Designing an antibody against a heparinase II/III-like domain

A tryptophan on a strand, in a patch rich in arginine, is the landmark of this site. The target is a heparinase II/III-like C-terminal domain-containing protein from Caulobacteraceae, possibly just one domain of it, and the binder is an antibody Fv. All structures and binding changes here are computed, and none has been confirmed by measurement.

Target sequence: MAIRFHLAPNVRATIARDQRSVLIQGPTTPAWWLRNDAAEVAIEHSVHYEDGLPRQTSQVVLRARAPAGAGARIRWKLAQVPPQA

Starting antibody: VH: EVQLVESGGGLIQPGGSLRLSCAASGLTVSDYFMHWVRQAPGKGLEWVSVLINTGNTYYADSVKGRFTISRNNSKNTLYLQMNSLRAEDTAIYYCARGKNLGLDSWGQGTLVTVSS VL: DIQMTQSPSSVSASVGDRVTITCRASQGIDFELAWYQQKPGKAPQLLIYATDKLASGVPPRFSGSGSGTDFTLTITSLQPEDFASYYCQQDSGDPAVTFGGGTKVEIK

In silico complex, binder last:
Amino acid sequence: MAIRFHLAPNVRATIARDQRSVLIQGPTTPAWWLRNDAAEVAIEHSVHYEDGLPRQTSQVVLRARAPAGAGARIRWKLAQVPPQA
Amino acid sequence: EVQLVESGGGLIQPGGSLRLSCAASGLTVSDYFMHWVRQAPGKGLEWVSVLINTGNTYYADSVKGRFTISRNNSKNTLYLQMNSLRAEDTAIYYCARGKNLGLDSWGQGTLVTVSS
Amino acid sequence: DIQMTQSPSSVSASVGDRVTITCRASQGIDFELAWYQQKPGKAPQLLIYATDKLASGVPPRFSGSGSGTDFTLTITSLQPEDFASYYCQQDSGDPAVTFGGGTKVEIK
């Protein structure tokens, strides 16, 4: 099972090396954390259509491993990056 | 494989200062959320501070303004600078790595005793 | 800050018993709850993350459940090595985390 978050052009996603969180940054503030319990996280190629024309962009892909005889589940949440205390 | 080794604990008078170190191997400290958690003798776990992989820092209210978390990436080491120490800061201090919505690697802890 | 209320504070049980420990958050924390086991004189060890996912090497007699504010750790057949203190911890995406007060499991 996979969940795909297609990003608008000029939106960046950065995966922490531990795959704990994905930082999502657009051209404006604030930034967001994509918190998740996925087994695997990847940044893959995507396309956004604007006025009928394709623009290259990215997607965040969350994948689960399905145990034998069990359904797969992925939980996720977007959380605004908190201000520095 | 992953090891976190705390050091720098000891006996200090109230009002004093102390710097704790957490030397890491098998992980790069700048890649993870890195936490300090303390445990007073015979008591439960109390979160102290976190340094997240973007460099931002956050603190428990009980230590805000007195403690500073930091890292040295070239030494792969996390620090806790503790100022204006009080008796209630007496505890074993652990460093821990945050991964997959949990603190999955812990050091052995270093004891800080704040006493006259 | 999110406060975590853990109960009971201690439990005495026999080997083979089912033990249930509960944890309540002062506000919703979605699925972002972890459980830790701590043996005397040792550092805590991660037992369960994301409410119900077992950490590596954790035996299947441990399970977690719940959502939102109410969470449960269950040991389905208590073993002698399960003598320990257990802590819940919220990890709700606010980088601040909070622990419950702990539950000491003692064998009768």

Residues are numbered sequentially along each chain, not by an antibody scheme. Each step modifies the incumbent, the best design so far.

1. Is light-chain G93N predicted to enhance binding? No, binding is about unaltered, and the incumbent stays. This CDR-L3 glycine only grazes target R35 and A79, and asparagine makes no lasting contact, so its amide apparently adds nothing.

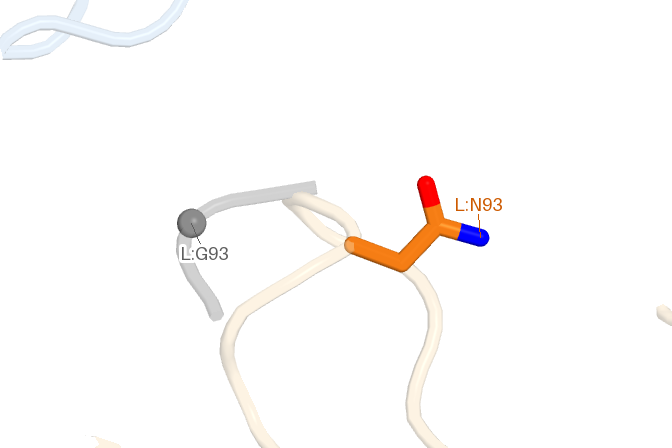
Light-chain G93N, with the old binder overlaid and no target residue near enough to draw; close-ups show old side chains in gray, new ones in orange and target residues in blue. These views use one predicted model apiece and draw its polar contacts as dashes; a bond that most other predictions lack is treated as absent in the text.

2. Can light-chain K53R out-bind the incumbent in the model? No, it ties and is not kept. The CDR-L2 lysine rests against target D37 and hydrogen-bonds to its backbone. Arginine forms a salt bridge with D37 and a hydrogen bond to the backbone of target R73, but brings its positive charge near target R73 and R75. Attraction and repulsion may cancel.

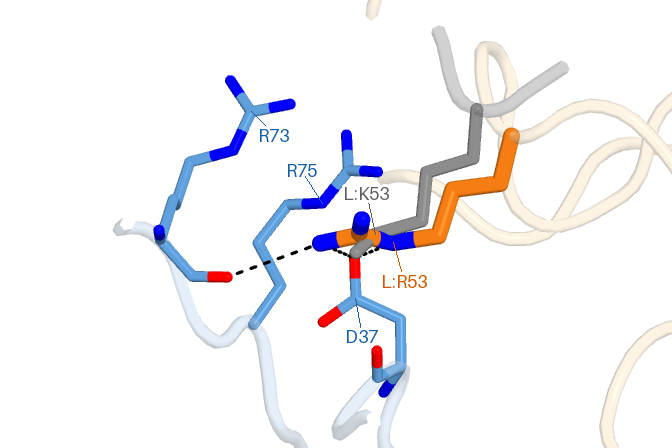
Light-chain K53R with target D37, R73 and R75.

3. Should you prioritize light-chain A50N/D52L when choosing which binders to make? No, predicted binding falls sharply. In the incumbent's CDR-L2, A50 forms a backbone hydrogen bond with target R75, and D52 makes salt bridges with target R73 and R75. The variant has no reliable pose. Leucine cannot pair with those charges, a plausible cause, though this step cannot separate the two substitutions.

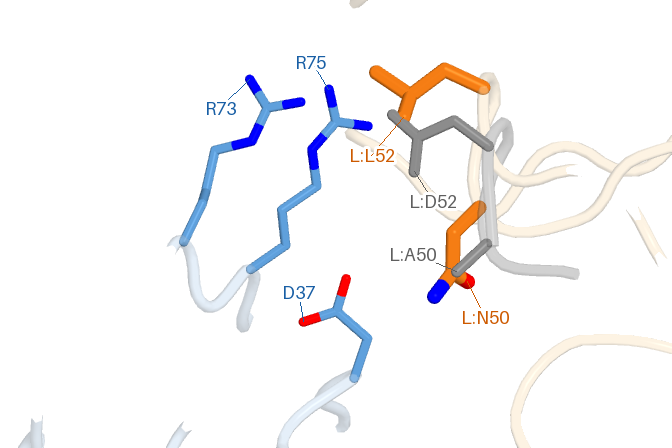
Light-chain A50N/D52L with target D37, R73 and R75.

4. Does heavy-chain Y58W/light-chain F31Q tend to improve or spoil modelled binding? It spoils it badly. Heavy-chain Y58, in CDR-H2, lies against target P82 and hydrogen-bonds to its backbone, while light-chain F31, in CDR-L1, packs against target R75 and W76. The variant cannot be placed with confidence, and either change could be responsible.

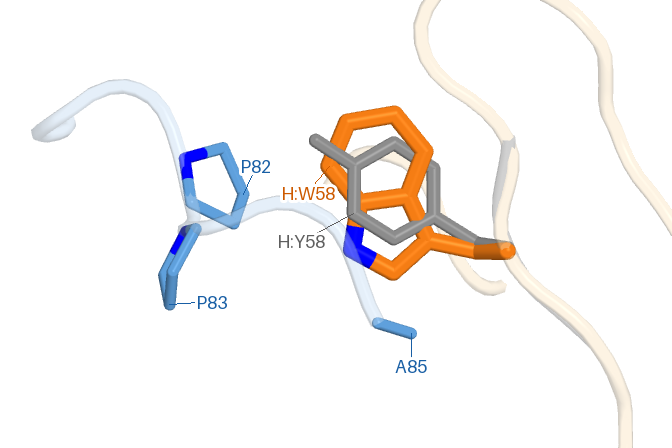
Heavy-chain Y58W, overlaid on the incumbent's pose, with target P82, P83 and A85.

5. What is the net predicted effect of light-chain D52G? A large loss in binding, with no dependable pose. This substitution alone removes the carboxylate that bridges target R73 and R75. Glycine may also loosen the loop, but the missing negative charge would explain both this result and step 3.

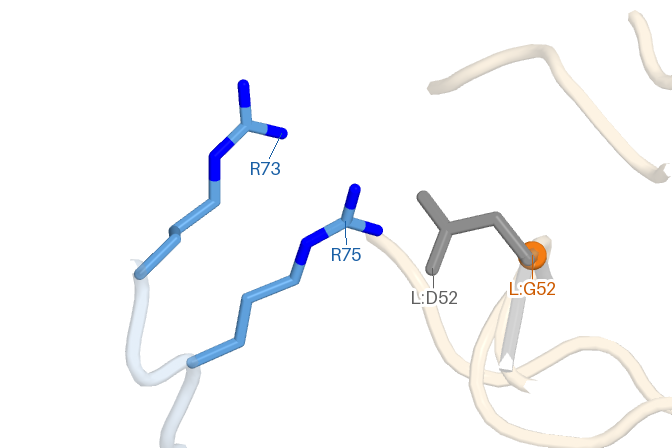
Light-chain D52G with target R73 and R75.

6. Does heavy-chain N56L/light-chain F31E reduce predicted affinity? Yes, steeply. Heavy-chain N56 in CDR-H2 touches target Q84, and light-chain F31 lies against target R75 and W76. Glutamate might seem a natural partner for arginine, yet no convincing complex emerges. Loss of the light-chain ring, shared with step 4, is a suspect, although neither pair isolates it.

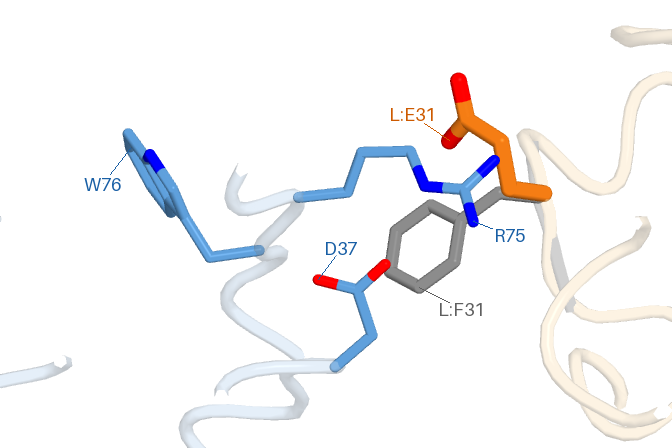
Light-chain F31E, overlaid on the incumbent's pose, with target D37, R75 and W76.

7. Does heavy-chain G102D enhance computed binding? No, it is essentially unchanged, so the incumbent stands. The CDR-H3 glycine has no stable contact, whereas aspartate forms a salt bridge with target R20, and heavy-chain N100 gains a hydrogen bond to target S21. The cost of stripping water from the charges may offset these gains.

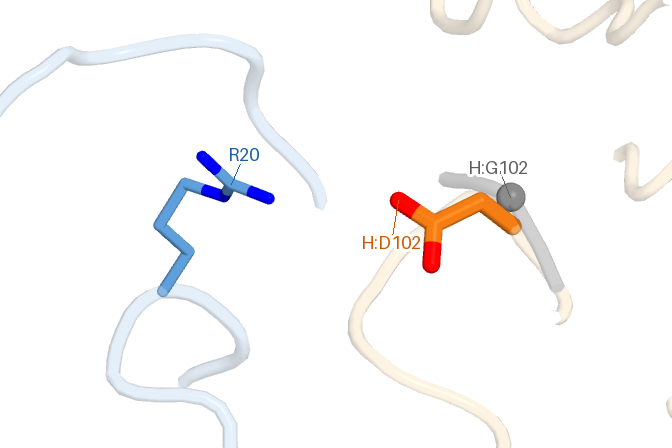
Heavy-chain G102D with target R20.

8. Can light-chain F31M be expected to out-bind the incumbent? No, it falls far short. Methionine is hydrophobic, like the phenylalanine that packs against target R75 and W76, but the model finds no trustworthy pose. This suggests that the position needs a flat, rigid ring, a shape well suited to lying against arginine and tryptophan.

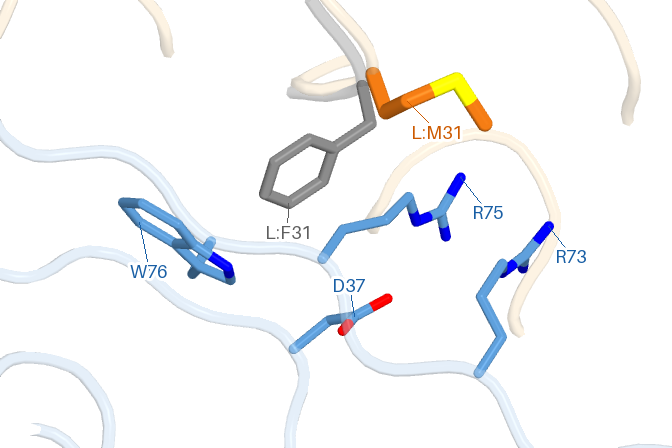
Light-chain F31M, overlaid on the incumbent's pose, with target D37, R73, R75 and W76.

9. Does light-chain F31W/K53M deserve priority? Not particularly: predicted binding is level, and the pair is set aside. Tryptophan preserves the packing against target R75 and W76 and adds target N36. Methionine gives up lysine's hold on target D37 and only brushes target R73 and R75, while heavy-chain N56 loses target Q84. A different aromatic ring seems tolerated, though the two substitutions could mask each other.

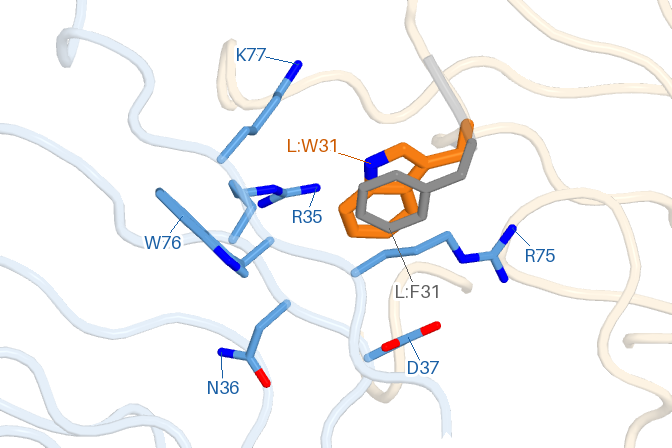
Light-chain F31W with target R35, N36, D37, R75, W76 and K77.

10. Does heavy-chain N53F tend to help or harm predicted binding? It helps, and the variant becomes the incumbent. The CDR-H2 asparagine scarcely reaches target A16 and W33, while phenylalanine packs against both. Heavy-chain I52 also gains contact with target W33, and light-chain F31 with target N36, although heavy-chain N56 leaves target Q84. The gain probably comes from covering a nonpolar patch that the small amide left open.

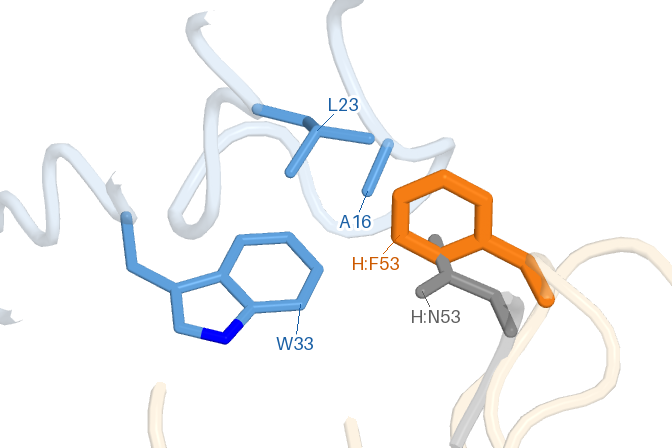
Heavy-chain N53F with target A16, L23 and W33.

11. What is the net effect of heavy-chain Y58L in the model? A loss in binding, so tyrosine stays. Leucine keeps neither the packing against target P82 nor the hydrogen bond to its backbone, and light-chain D91 loses a backbone hydrogen bond with target R35. Tyrosine's combination of a ring and a hydroxyl seems to suit this proline.

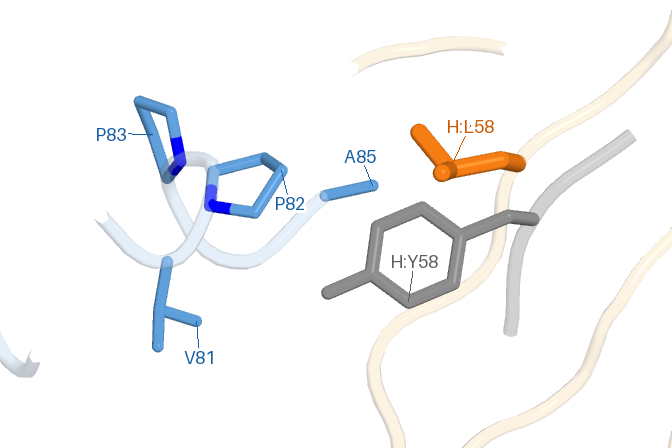
Heavy-chain Y58L with target V81, P82, P83 and A85.

12. Does light-chain K53Y reduce predicted affinity? No, it holds steady, and the incumbent is retained. Lysine by now has a salt bridge to target D37 as well as its packing and backbone hydrogen bond. Tyrosine packs against and hydrogen-bonds to the same residue, and heavy-chain N56 regains target Q84. Positive charge appears dispensable here.

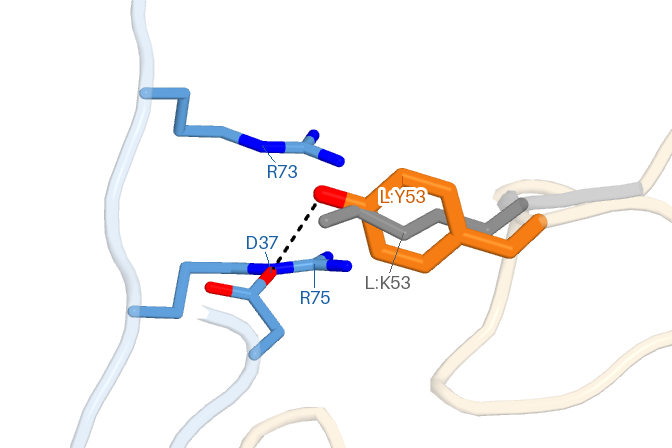
Light-chain K53Y with target D37, R73 and R75.

13. Is light-chain F31Q predicted to enhance binding? No, it greatly reduces it. The phenylalanine now packs against target N36, R75 and W76, and with glutamine no credible pose remains. This substitution alone could therefore account for step 4, which leaves heavy-chain Y58W unjudged. Every nonaromatic replacement tried here has come with a large predicted loss.

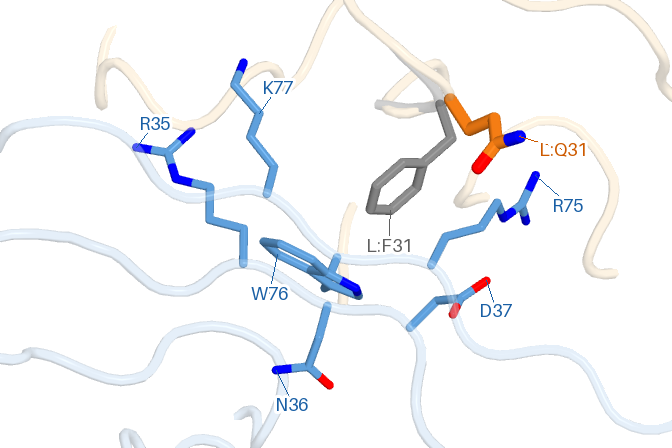
Light-chain F31Q, overlaid on the incumbent's pose, with target R35, N36, D37, R75, W76 and K77.

14. Can heavy-chain I52W out-bind the incumbent in the model? Yes, it can, and it is carried forward. This CDR-H2 isoleucine touches only target W33, whereas tryptophan spans target W33, V81 and P82. Heavy-chain N56 also gains a hydrogen bond to target Q84. The broad indole probably fills more of the nonpolar space between the target's strand and the neighboring loop.

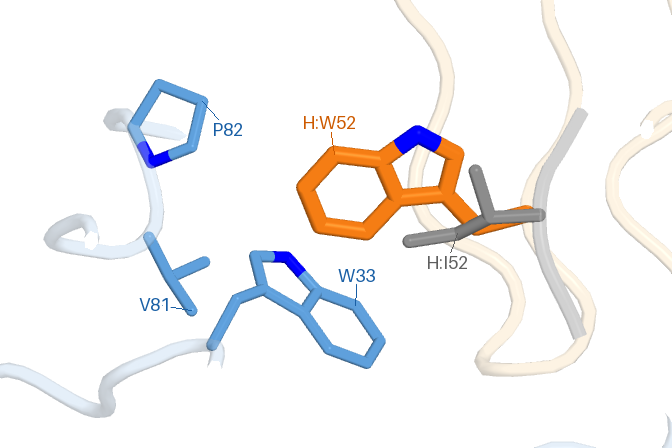
Heavy-chain I52W with target W33, V81 and P82.

15. Should you prioritize light-chain K53Y/D94M? Yes, predicted binding rises, and both substitutions enter the incumbent. Tyrosine still packs against target D37, trading lysine's salt bridge for hydrogen bonds to target D37 and R73. In CDR-L3, aspartate touches target P82, while methionine packs against target W33 and R35. The tie in step 12 points toward methionine's nonpolar packing as the cause, but the background has changed and D94M is never tested alone.

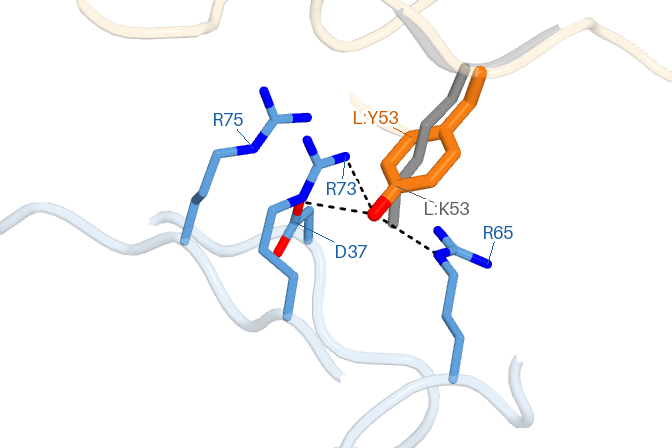
Light-chain K53Y with target D37, R65, R73 and R75.

16. Does light-chain S92N tend to improve or spoil computed binding? It seems to do neither, so serine remains. Both small polar residues hydrogen-bond from CDR-L3 to target K77, making this look like an even exchange. Elsewhere, heavy-chain N100 gains a backbone hydrogen bond with target D18, and heavy-chain W52 loses target P82.

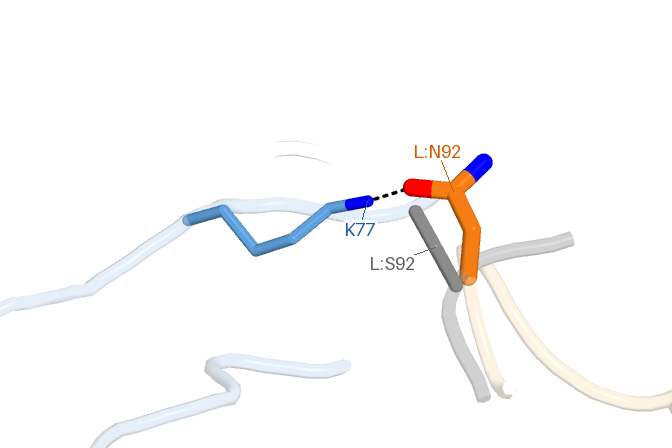
Light-chain S92N with target K77.

17. What net effect is predicted for heavy-chain T57I? Essentially none, and it is not adopted. In the incumbent, this CDR-H2 threonine only skims target A85. Isoleucine makes a backbone hydrogen bond with target Q84, but such a bond owes little to the side chain, which may explain the tie.

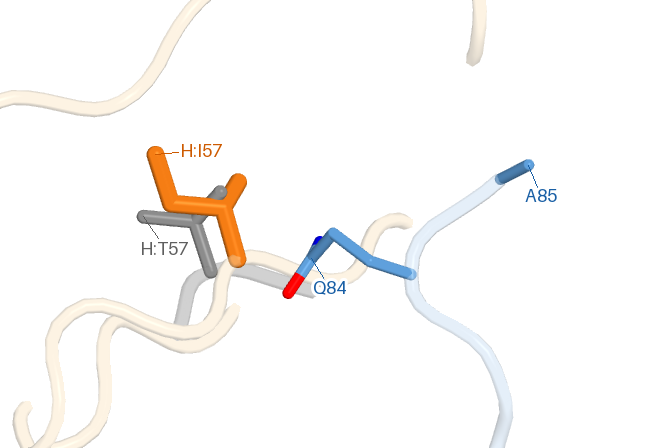
Heavy-chain T57I with target Q84 and A85.

18. Does heavy-chain K99F/light-chain P95Y reduce predicted affinity? No, it increases, and the pair is kept. Each ring inherits its predecessor's partner: heavy-chain F99 in CDR-H3 packs against target D18, and light-chain Y95 in CDR-L3 against target P82. Heavy-chain N100 gains a backbone hydrogen bond with target D18, light-chain E32 gains packing against target R35, and heavy-chain W52 loses target P82. The larger rings may seat the loops more snugly, but the contacts do not settle the cause, and neither substitution can be credited alone.

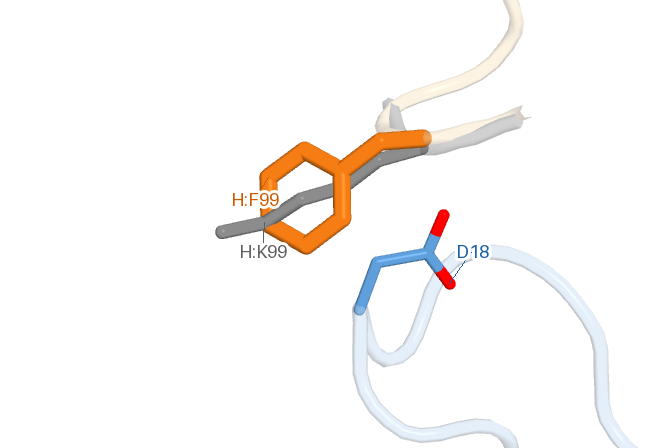
Heavy-chain K99F with target D18.

The best design combines heavy-chain I52W/N53F/K99F with light-chain K53Y/D94M/P95Y. It has a confidently modelled interface and is predicted to bind far better than the starting antibody.

Final antibody: VH: EVQLVESGGGLIQPGGSLRLSCAASGLTVSDYFMHWVRQAPGKGLEWVSVLWFTGNTYYADSVKGRFTISRNNSKNTLYLQMNSLRAEDTAIYYCARGFNLGLDSWGQGTLVTVSS VL: DIQMTQSPSSVSASVGDRVTITCRASQGIDFELAWYQQKPGKAPQLLIYATDYLASGVPPRFSGSGSGTDFTLTITSLQPEDFASYYCQQDSGMYAVTFGGGTKVEIK

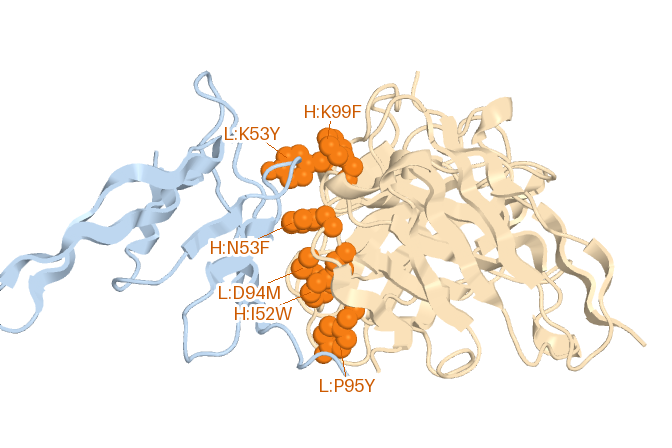
The final complex, with the target in pale blue, the binder in pale orange and side chains that differ from the start as orange spheres.

The predictions favor large nonpolar side chains around target W33, especially tryptophan at heavy-chain 52 and phenylalanine at heavy-chain 53. They also favor tyrosine at heavy-chain 58 against target P82. Methionine at light-chain 94, phenylalanine at heavy-chain 99 and tyrosine at light-chain 53 and 95 fit too, though their gains come only in pairs.

On the basic side of the site, the predictions favor an aromatic ring at light-chain 31 against target R75 and W76, and aspartate at light-chain 52 facing target R73 and R75. Light-chain D30, E32 and D91 supply further salt bridges to target K77 and R35, as heavy-chain D31 does to target R17, but these are untested by substitution. Light-chain 53 accepts varied chemistry, and extra polar contacts alone bring little predicted benefit. Above all, the predictions argue against removing the ring at light-chain 31 or the negative charge at light-chain 52.